The target was a KH domain-containing protein from Bacteria candidate phyla: MNKLLDLAKFLISNIVTNKDGLEITIATPQENVAIVNVKADSADIPIIIGKKGIVIRALRSILRIRAPLDNKFIDISIDDGLQHN

The starting antibody Fv, numbered sequentially along each chain, was: VH: DVQLQESGPSLVKPSQTLSLTCSVTGDSISSSYWSWIRKFPGNRLEYMGYVLSGGGTDYNPSLKSRISITRDTSKNQYYLDLNSVTTEDTATYYCANNNLVYWGQGTLVTVSA VL: DIVLTQSPATLSVTPGNSVSLSCRASQSIDRYLHWYQQKSHESPRLLIKYASILESGIPSRFSGSGSGTDFTLSINSVETEDFGMYFCQQGEDFLGTFGGGTKLEIK

Co-folded model of the target and the binder:
């Protein structure tokens, strides 16, 4: 869990323009599931997603390397503040 | 607390441009990305595209250059323009948030001579 | 292109009985599969995300299972408000595609 969060912070903080606006959390809606939630300044959202989602899909692929190591399904999602848990 | 509502004409003639508005309340549209989806009469759903917080877009290749999604953050609205429509564009059109959790009520648009 | 095939196209059930709906993907999508319900004259409603995670506010009689290519939505003891359309959607792609739907109707 901490290693997944550290990896996500390392990857994303090094591509955004405002690290102070970046908020990364991990939701564990089930024991074997981890969702990396990313909240960022509006100017950084296009950077994180990329054209046709190419950046965020690449981020997902790298984070999924942790899946067999942590025995978890892993996804990354943009937190728009609309979701309720 | 977030609500989305579609508005626009219910009838459009072939070769015209279908233009719809999604009004968002309860949150700002500048903080994520916002989607358009349509449902055809045979119950087939199609993800049309989205607009990002910075105004950038990504579109379903099946719509090619006919589609344009834009936004106006001062009105908290985003828009769908679908050019050169045919009767095959008759569908119920929905706006939705990035995770497709919050949807508008949908608006039926009929393309008919 | 990832194709989602839902079966059956229509499923008739007497309230109180249990049903299972199938969604099959043309290639592996891991657990990137979501289920939606759409009742007549309503917008789609998210039921299940990531194959098995119940969305907040959804009754516990709904459950999901599967990974890879074969997915199932189960409704234990169908209630009258459950009749309508059910769609699966793949989340592997950013503009994820939907299945053709299963209509759940009263027997």
């Amino acid at each position: 869990m901490n290693k997944l969060l550290d990896l996500a912070k390392f990857l994303i903080s090094n591509i955004v323009t405002n690290k102070d606006g970046l908020e990364i959390t991990i939701a564990t809606p089930q024991e074997n599931v981890a969702i990396v939630n990313v909240k960022a300044d509006s100017a950084d959202i296009p950077i994180i997603i990329g054209k046709k989602g190419i950046v965020i899909r690449a981020l997902r692929s790298i984070l999924r390397i942790r899946a067999p190591l942590d025995n978890k399904f892993i996804d990354i999602s943009i937190d728009d503040g609309l979701q309720h848990n | 607390d977030v609500q989305l509502q579609e508005s626009g004409p219910s009838l459009v003639k072939p070769s015209q441009t279908l233009s719809l508005t999604c009004s968002v309340t309860g949150d700002s549209i500048s903080s994520s990305y916002w989607s358009w989806i349509r449902k055809f009469p045979g119950n087939r759903l199609e993800y049309m595209g989205y607009v990002l917080s910075g105004g950038g877009t990504d579109y379903n290749p099946s719509l090619k250059s006919r589609i344009s999604i834009t936004r106006d953050t001062s009105k908290n609205q985003y828009y769908l323009d679908l050019n050169s429509v045919t009767t095959e564009d008759t569908a119920t059109y929905y706006c939705a948030n990035n995770n497709l959790v919050y949807w508008g009520q949908g608006t039926l648009v009929t393309v008919s001579a | 292109d990832i194709v989602l095939t839902q079966s059956p196209a229509t499923l008739s059930v007497t309230p109180g009985n249990s049903v299972s709906l199938s969604c099959r993907a043309s290639q592996s999508i891991d657990r990137y599969l979501h289920w939606y319900q759409q009742k007549s004259h309503e917008s789609p409603r998210l039921l299940i995300k990531y194959a098995s995670i119940l969305e907040s506010g959804i009754p516990s009689r709904f459950s999901g299972s599967g990974s890879g290519t074969d997915f199932t939505l189960s409704i234990n003891s169908v209630e009258t408000e459950d009749f309508g359309m059910y769609f699966c959607q793949q989340g592997e792609d950013f503009l994820g595609t939907f299945g053709g739907g299963t209509k759940l109707e009263i027997k």

All structures and binding changes here were computed predictions, not measurements.

Light E92→G, in CDR-L3, ranked about level with the starting design, which remained the incumbent. Glycine kept the backbone hydrogen bond to target R60 but gave up the salt bridge to target R64. Either that bridge mattered little, or new contacts, including heavy V101 against target H84, offset its loss.

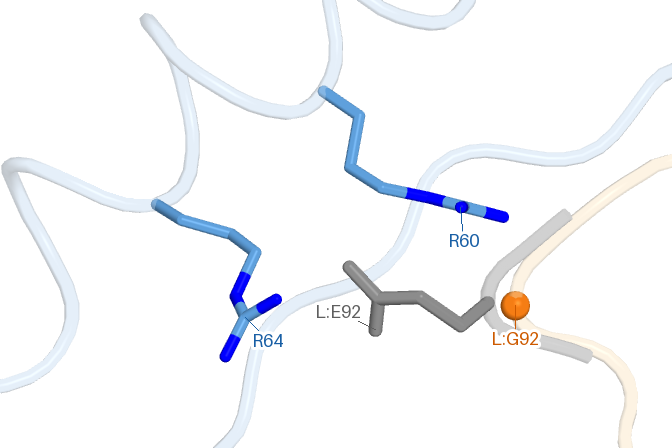
Light E92→G beside target R60 and R64, with the old side chain gray, the new residue orange and the target blue. Each close-up shows one of several predicted models, with close polar atoms joined by dashes; the text follows the consensus of the predictions, so the two can differ.

Heavy S53→Y + heavy D58→L + light I53→G ranked far lower and was dropped. The original side chains had rested against target S42, K52 and the P29/Q30/V33 patch, respectively. The mutant could not be placed reliably on the target, so no particular edit could be blamed.

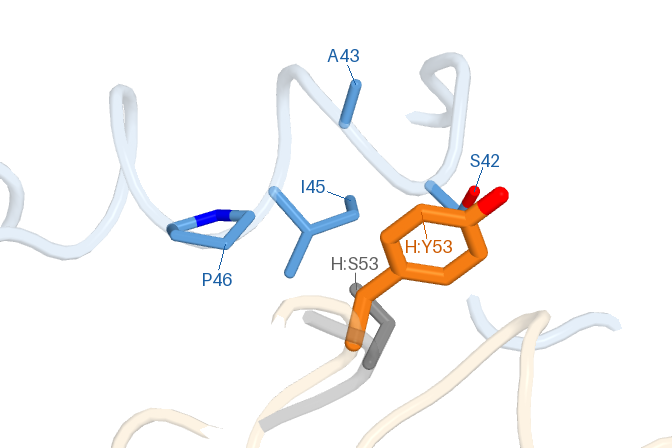
Heavy S53→Y, laid onto the incumbent's pose, near target S42, A43, I45 and P46.

Heavy S31→A + heavy G56→I was predicted to stabilize the complex and became the incumbent. In CDR-H1, serine had only grazed target D80, whereas alanine settled against target S42. In CDR-H2, isoleucine reached target P46, where glycine had made no lasting contact. Covering proline's nonpolar ring plausibly helped, though neither edit was tested alone.

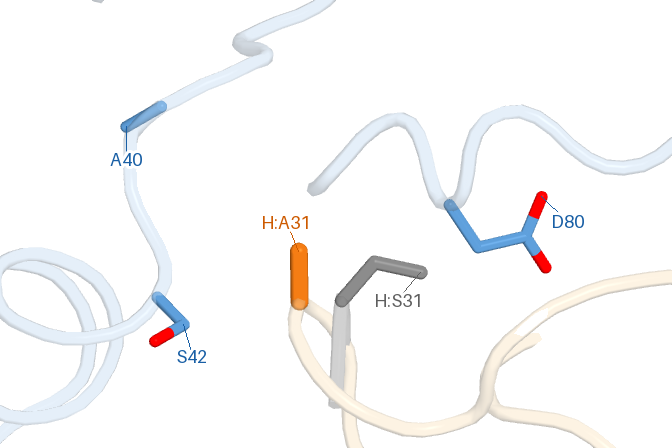
Heavy S31→A near target A40, S42 and D80.

Heavy N98→L, in CDR-H3, ranked higher and was kept. Asparagine had hydrogen-bonded to the backbone of target I78 and leaned on D80, while leucine merely brushed target I49. The benefit may have come through its neighbors: heavy N99 took over the backbone bond, and heavy Y33 moved from target I49 to I45.

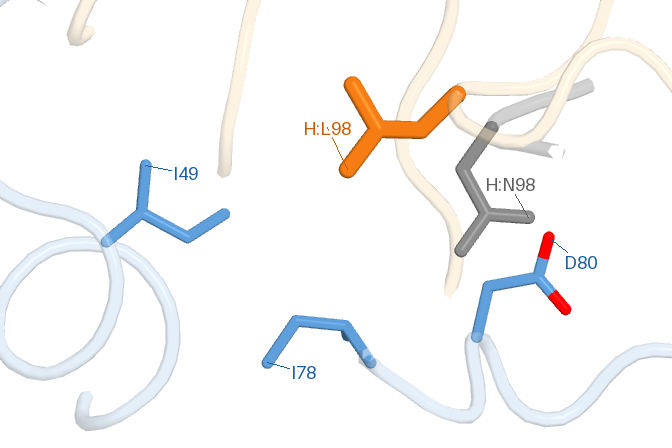
Heavy N98→L among target I49, I78 and D80.

Heavy S30→T + light G91→N + light G96→P was predicted to stabilize the complex, and all three edits were carried forward. Their own contacts explained little: heavy T30 and light P96 had no consistent partner, and light N91 kept glycine's backbone bond to target R60. Proline may have stiffened CDR-L3. Elsewhere, heavy D58 and light F94 gained packing against target K51 and K52, respectively.

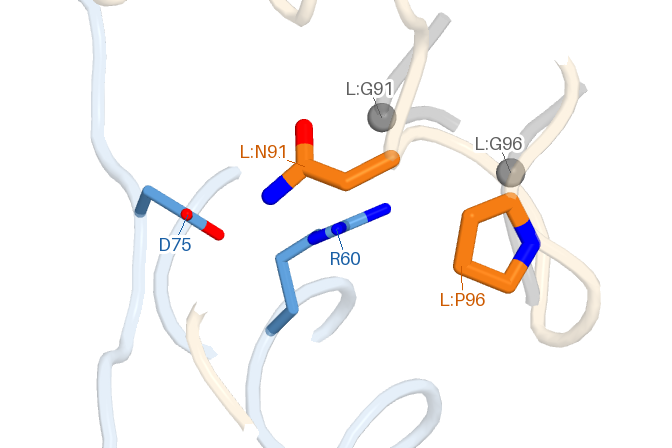
Light G91→N + light G96→P with target R60 and D75.

Heavy S53→Y + heavy Y102→R + light N91→S ranked higher and took over as the incumbent. The larger tyrosine extended CDR-H2's contact from target S42 to A43 along a helix. Arginine gave up the contacts heavy Y102 had made with target L82 and Q83, and serine preserved the backbone bond to target R60. Broader helix coverage was a plausible but unisolated cause. Heavy Y53 had also appeared in a mutant that ranked far lower, so its fate evidently depended on context.

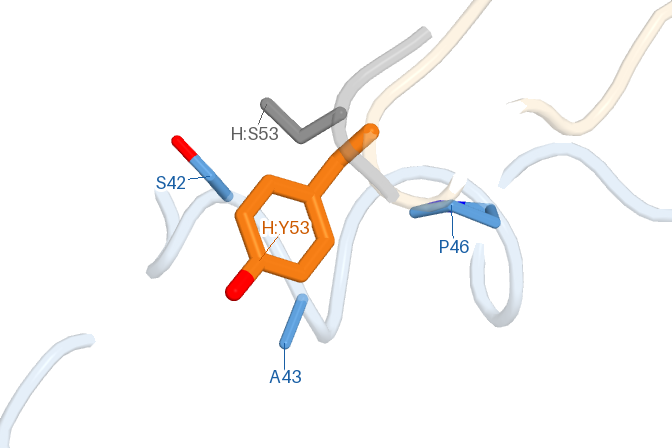
Heavy S53→Y beside target S42, A43 and P46.

Heavy T30→A left the ranking essentially unchanged and was not adopted. In the incumbent, this CDR-H1 threonine now hydrogen-bonded to the backbone of target D80, whereas alanine only skimmed target S42 and D80. The bond therefore seemed dispensable.

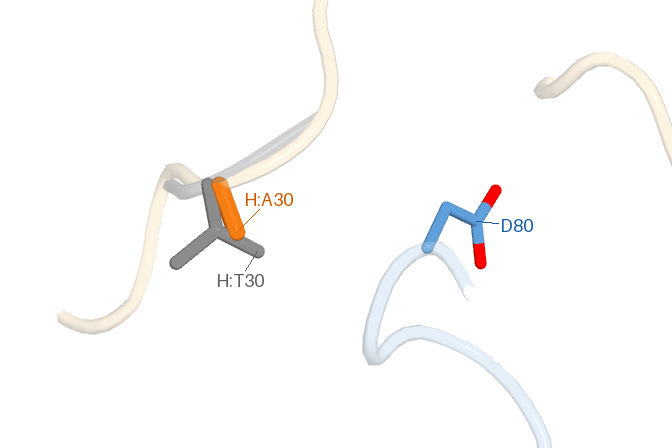
Heavy T30→A next to target D80.

Light I53→V + light F94→H roughly tied with the incumbent, which stayed. The shorter valine in CDR-L2 held target P29 and Q30 but no longer reached V33. Histidine kept phenylalanine's packing against target K52 and G53 and added a hydrogen bond to the latter's backbone. Heavy D58 lost its salt bridge to target K51 as light E92 gained one to target R57, so gains and losses may have canceled.

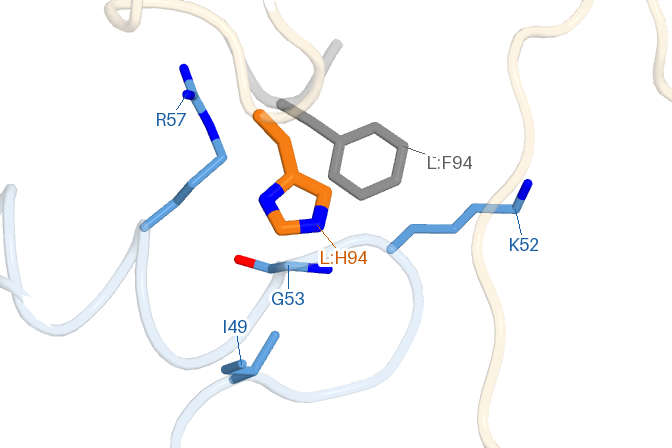
Light F94→H among target I49, K52, G53 and R57.

Light R31→Y + light I53→A was predicted to destabilize the complex and was set aside. In CDR-L1, tyrosine still lay against target F73 but lacked arginine's hydrogen bond to target Q30. Alanine touched that glutamine and bonded to it through its own backbone, but let go of target P29 and V33. Since the valine mutant had tolerated losing target V33, the proline contact or the arginine bond seemed the likelier cost.

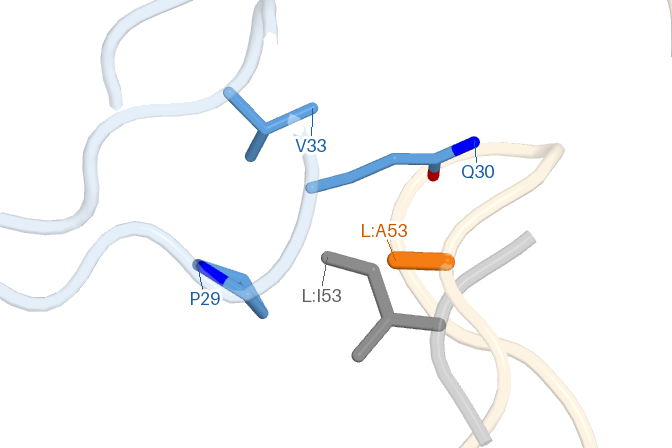
Light I53→A beside target P29, Q30 and V33.

Heavy Y50→R + light S56→Y + light S91→R ranked far below the incumbent and was discarded. Heavy Y50 had sat loosely against target residues I49 to G53, light S91 had bonded through its backbone to target R60, and light S56 had no regular partner. No trustworthy pose emerged. Placing arginines near target K52 and R60 could have caused repulsion or crowding.

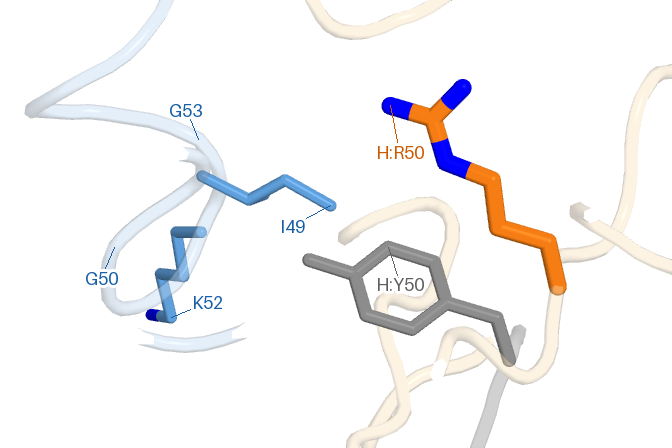
Heavy Y50→R with target I49, G50, K52 and G53.

Heavy Y33→K + light Y32→R + light S56→A was predicted to destabilize the complex greatly and was not kept. Lysine lost the packing of heavy Y33 against target I45, I78 and D80. Light R32 formed a salt bridge with target D75, but lost contact with target R64 and brought its positive charge close to target R60. Light position 56 stayed out of contact. The pose shifted, and losing either ring could have been responsible.

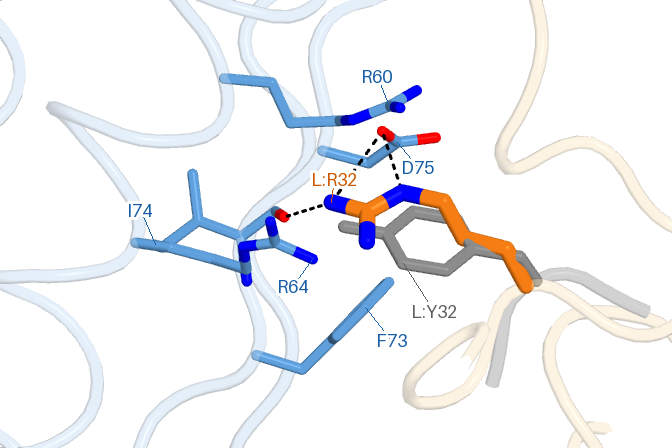
Light Y32→R among target R60, R64, F73, I74 and D75.

Light Y50→W, in CDR-L2, ranked about the same, so tyrosine stayed. Tryptophan reproduced both the packing against target I35, F73 and D75 and the hydrogen bond to that aspartate. Either aromatic hydrogen-bond donor apparently suited this strand surface.

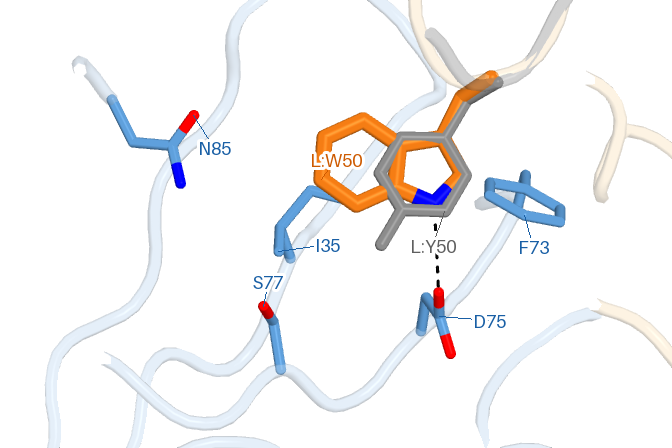
Light Y50→W near target I35, F73, D75 and S77.

With heavy Y33→R + light Y50→S + light S52→F, the design ranked far lower, and the incumbent stood. Like lysine before it, heavy R33 found no lasting contact, and the pose moved. Light S50 retained target F73 but lost I35 and D75, while light F52 traded hydrogen bonds to target Q30 for packing against target F73. The repeated pattern implicated heavy Y33, although the CDR-L2 losses could have mattered as much.

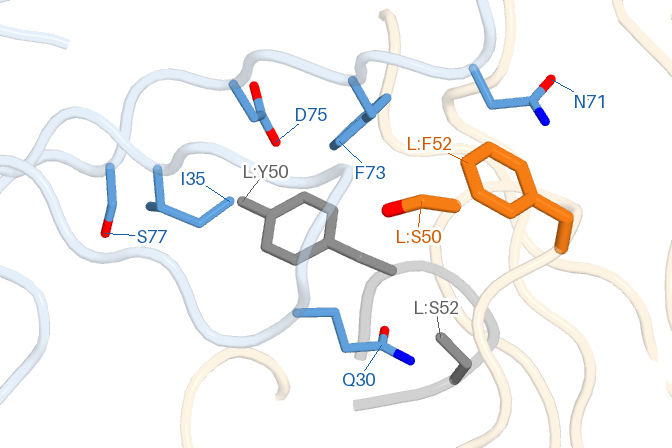
Light Y50→S + light S52→F near target Q30, I35, F73 and D75.

Heavy Y53→K + light F94→A was predicted to destabilize the complex sharply and was dropped. Lysine hydrogen-bonded to target S42 but no longer covered A43. Alanine left only glancing contacts with target K52 and R57, where phenylalanine had lain against the target's K52–G53 loop. Heavy D58 also lost its salt bridge to target K51, but that loss had been tolerated earlier, making the missing rings the stronger suspects.

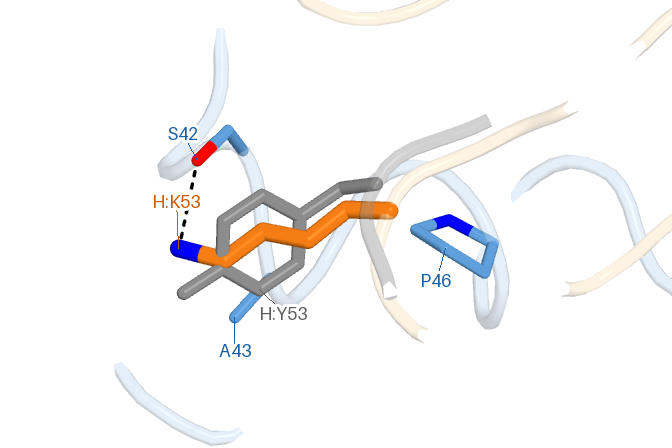
Heavy Y53→K beside target S42, A43 and P46.

Light Y32→F made no appreciable difference to the ranking and was not adopted. Phenylalanine kept the packing against target R60, R64, F73 and D75 without the hydrogen bond to the backbone of target I74. The ring, more than the hydroxyl, appeared to matter at this CDR-L1 position.

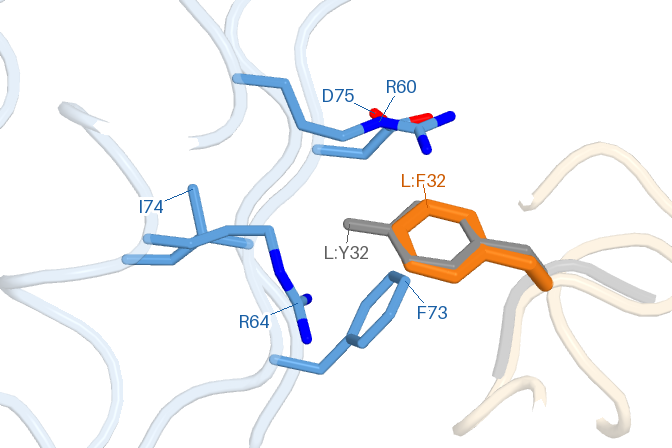
Light Y32→F among target R60, R64, F73, I74 and D75.

The best design carried heavy S30→T + S31→A + S53→Y + G56→I + N98→L + Y102→R and light G91→S + G96→P. It ranked far higher than the start, with a confidently predicted interface: VH: DVQLQESGPSLVKPSQTLSLTCSVTGDSITASYWSWIRKFPGNRLEYMGYVLYGGITDYNPSLKSRISITRDTSKNQYYLDLNSVTTEDTATYYCANLNLVRWGQGTLVTVSA VL: DIVLTQSPATLSVTPGNSVSLSCRASQSIDRYLHWYQQKSHESPRLLIKYASILESGIPSRFSGSGSGTDFTLSINSVETEDFGMYFCQQSEDFLPTFGGGTKLEIK

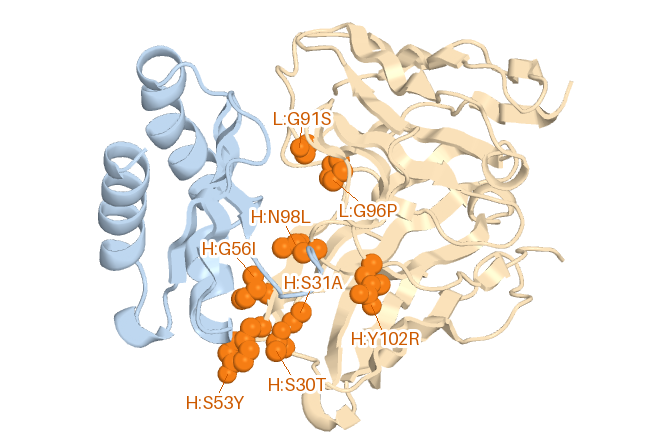
The final complex, with the target pale blue, the binder pale orange and side chains changed from the start as orange spheres.

Overall, the predictions favored aromatic side chains at the main contacts: heavy Y33 against target I45, I78 and D80, tyrosine or phenylalanine at light 32 against target R60, R64 and F73, and tyrosine or tryptophan at light 50 against target I35, F73 and D75. Leucine at heavy 98 was the only edit shown to raise the ranking alone. Combined edits also supported heavy Y53 and I56 along the target's S42–P46 stretch, a ring at light 94, a branched nonpolar residue at light 53, and hydrogen-bonding side chains at light 31 and 52 facing target Q30. The predictions disfavored mutants that shrank the contact rings to serine or alanine, or that put positive charge at heavy 33, 50 or 53 or light 32 or 91, though each of those edits was tested only alongside others.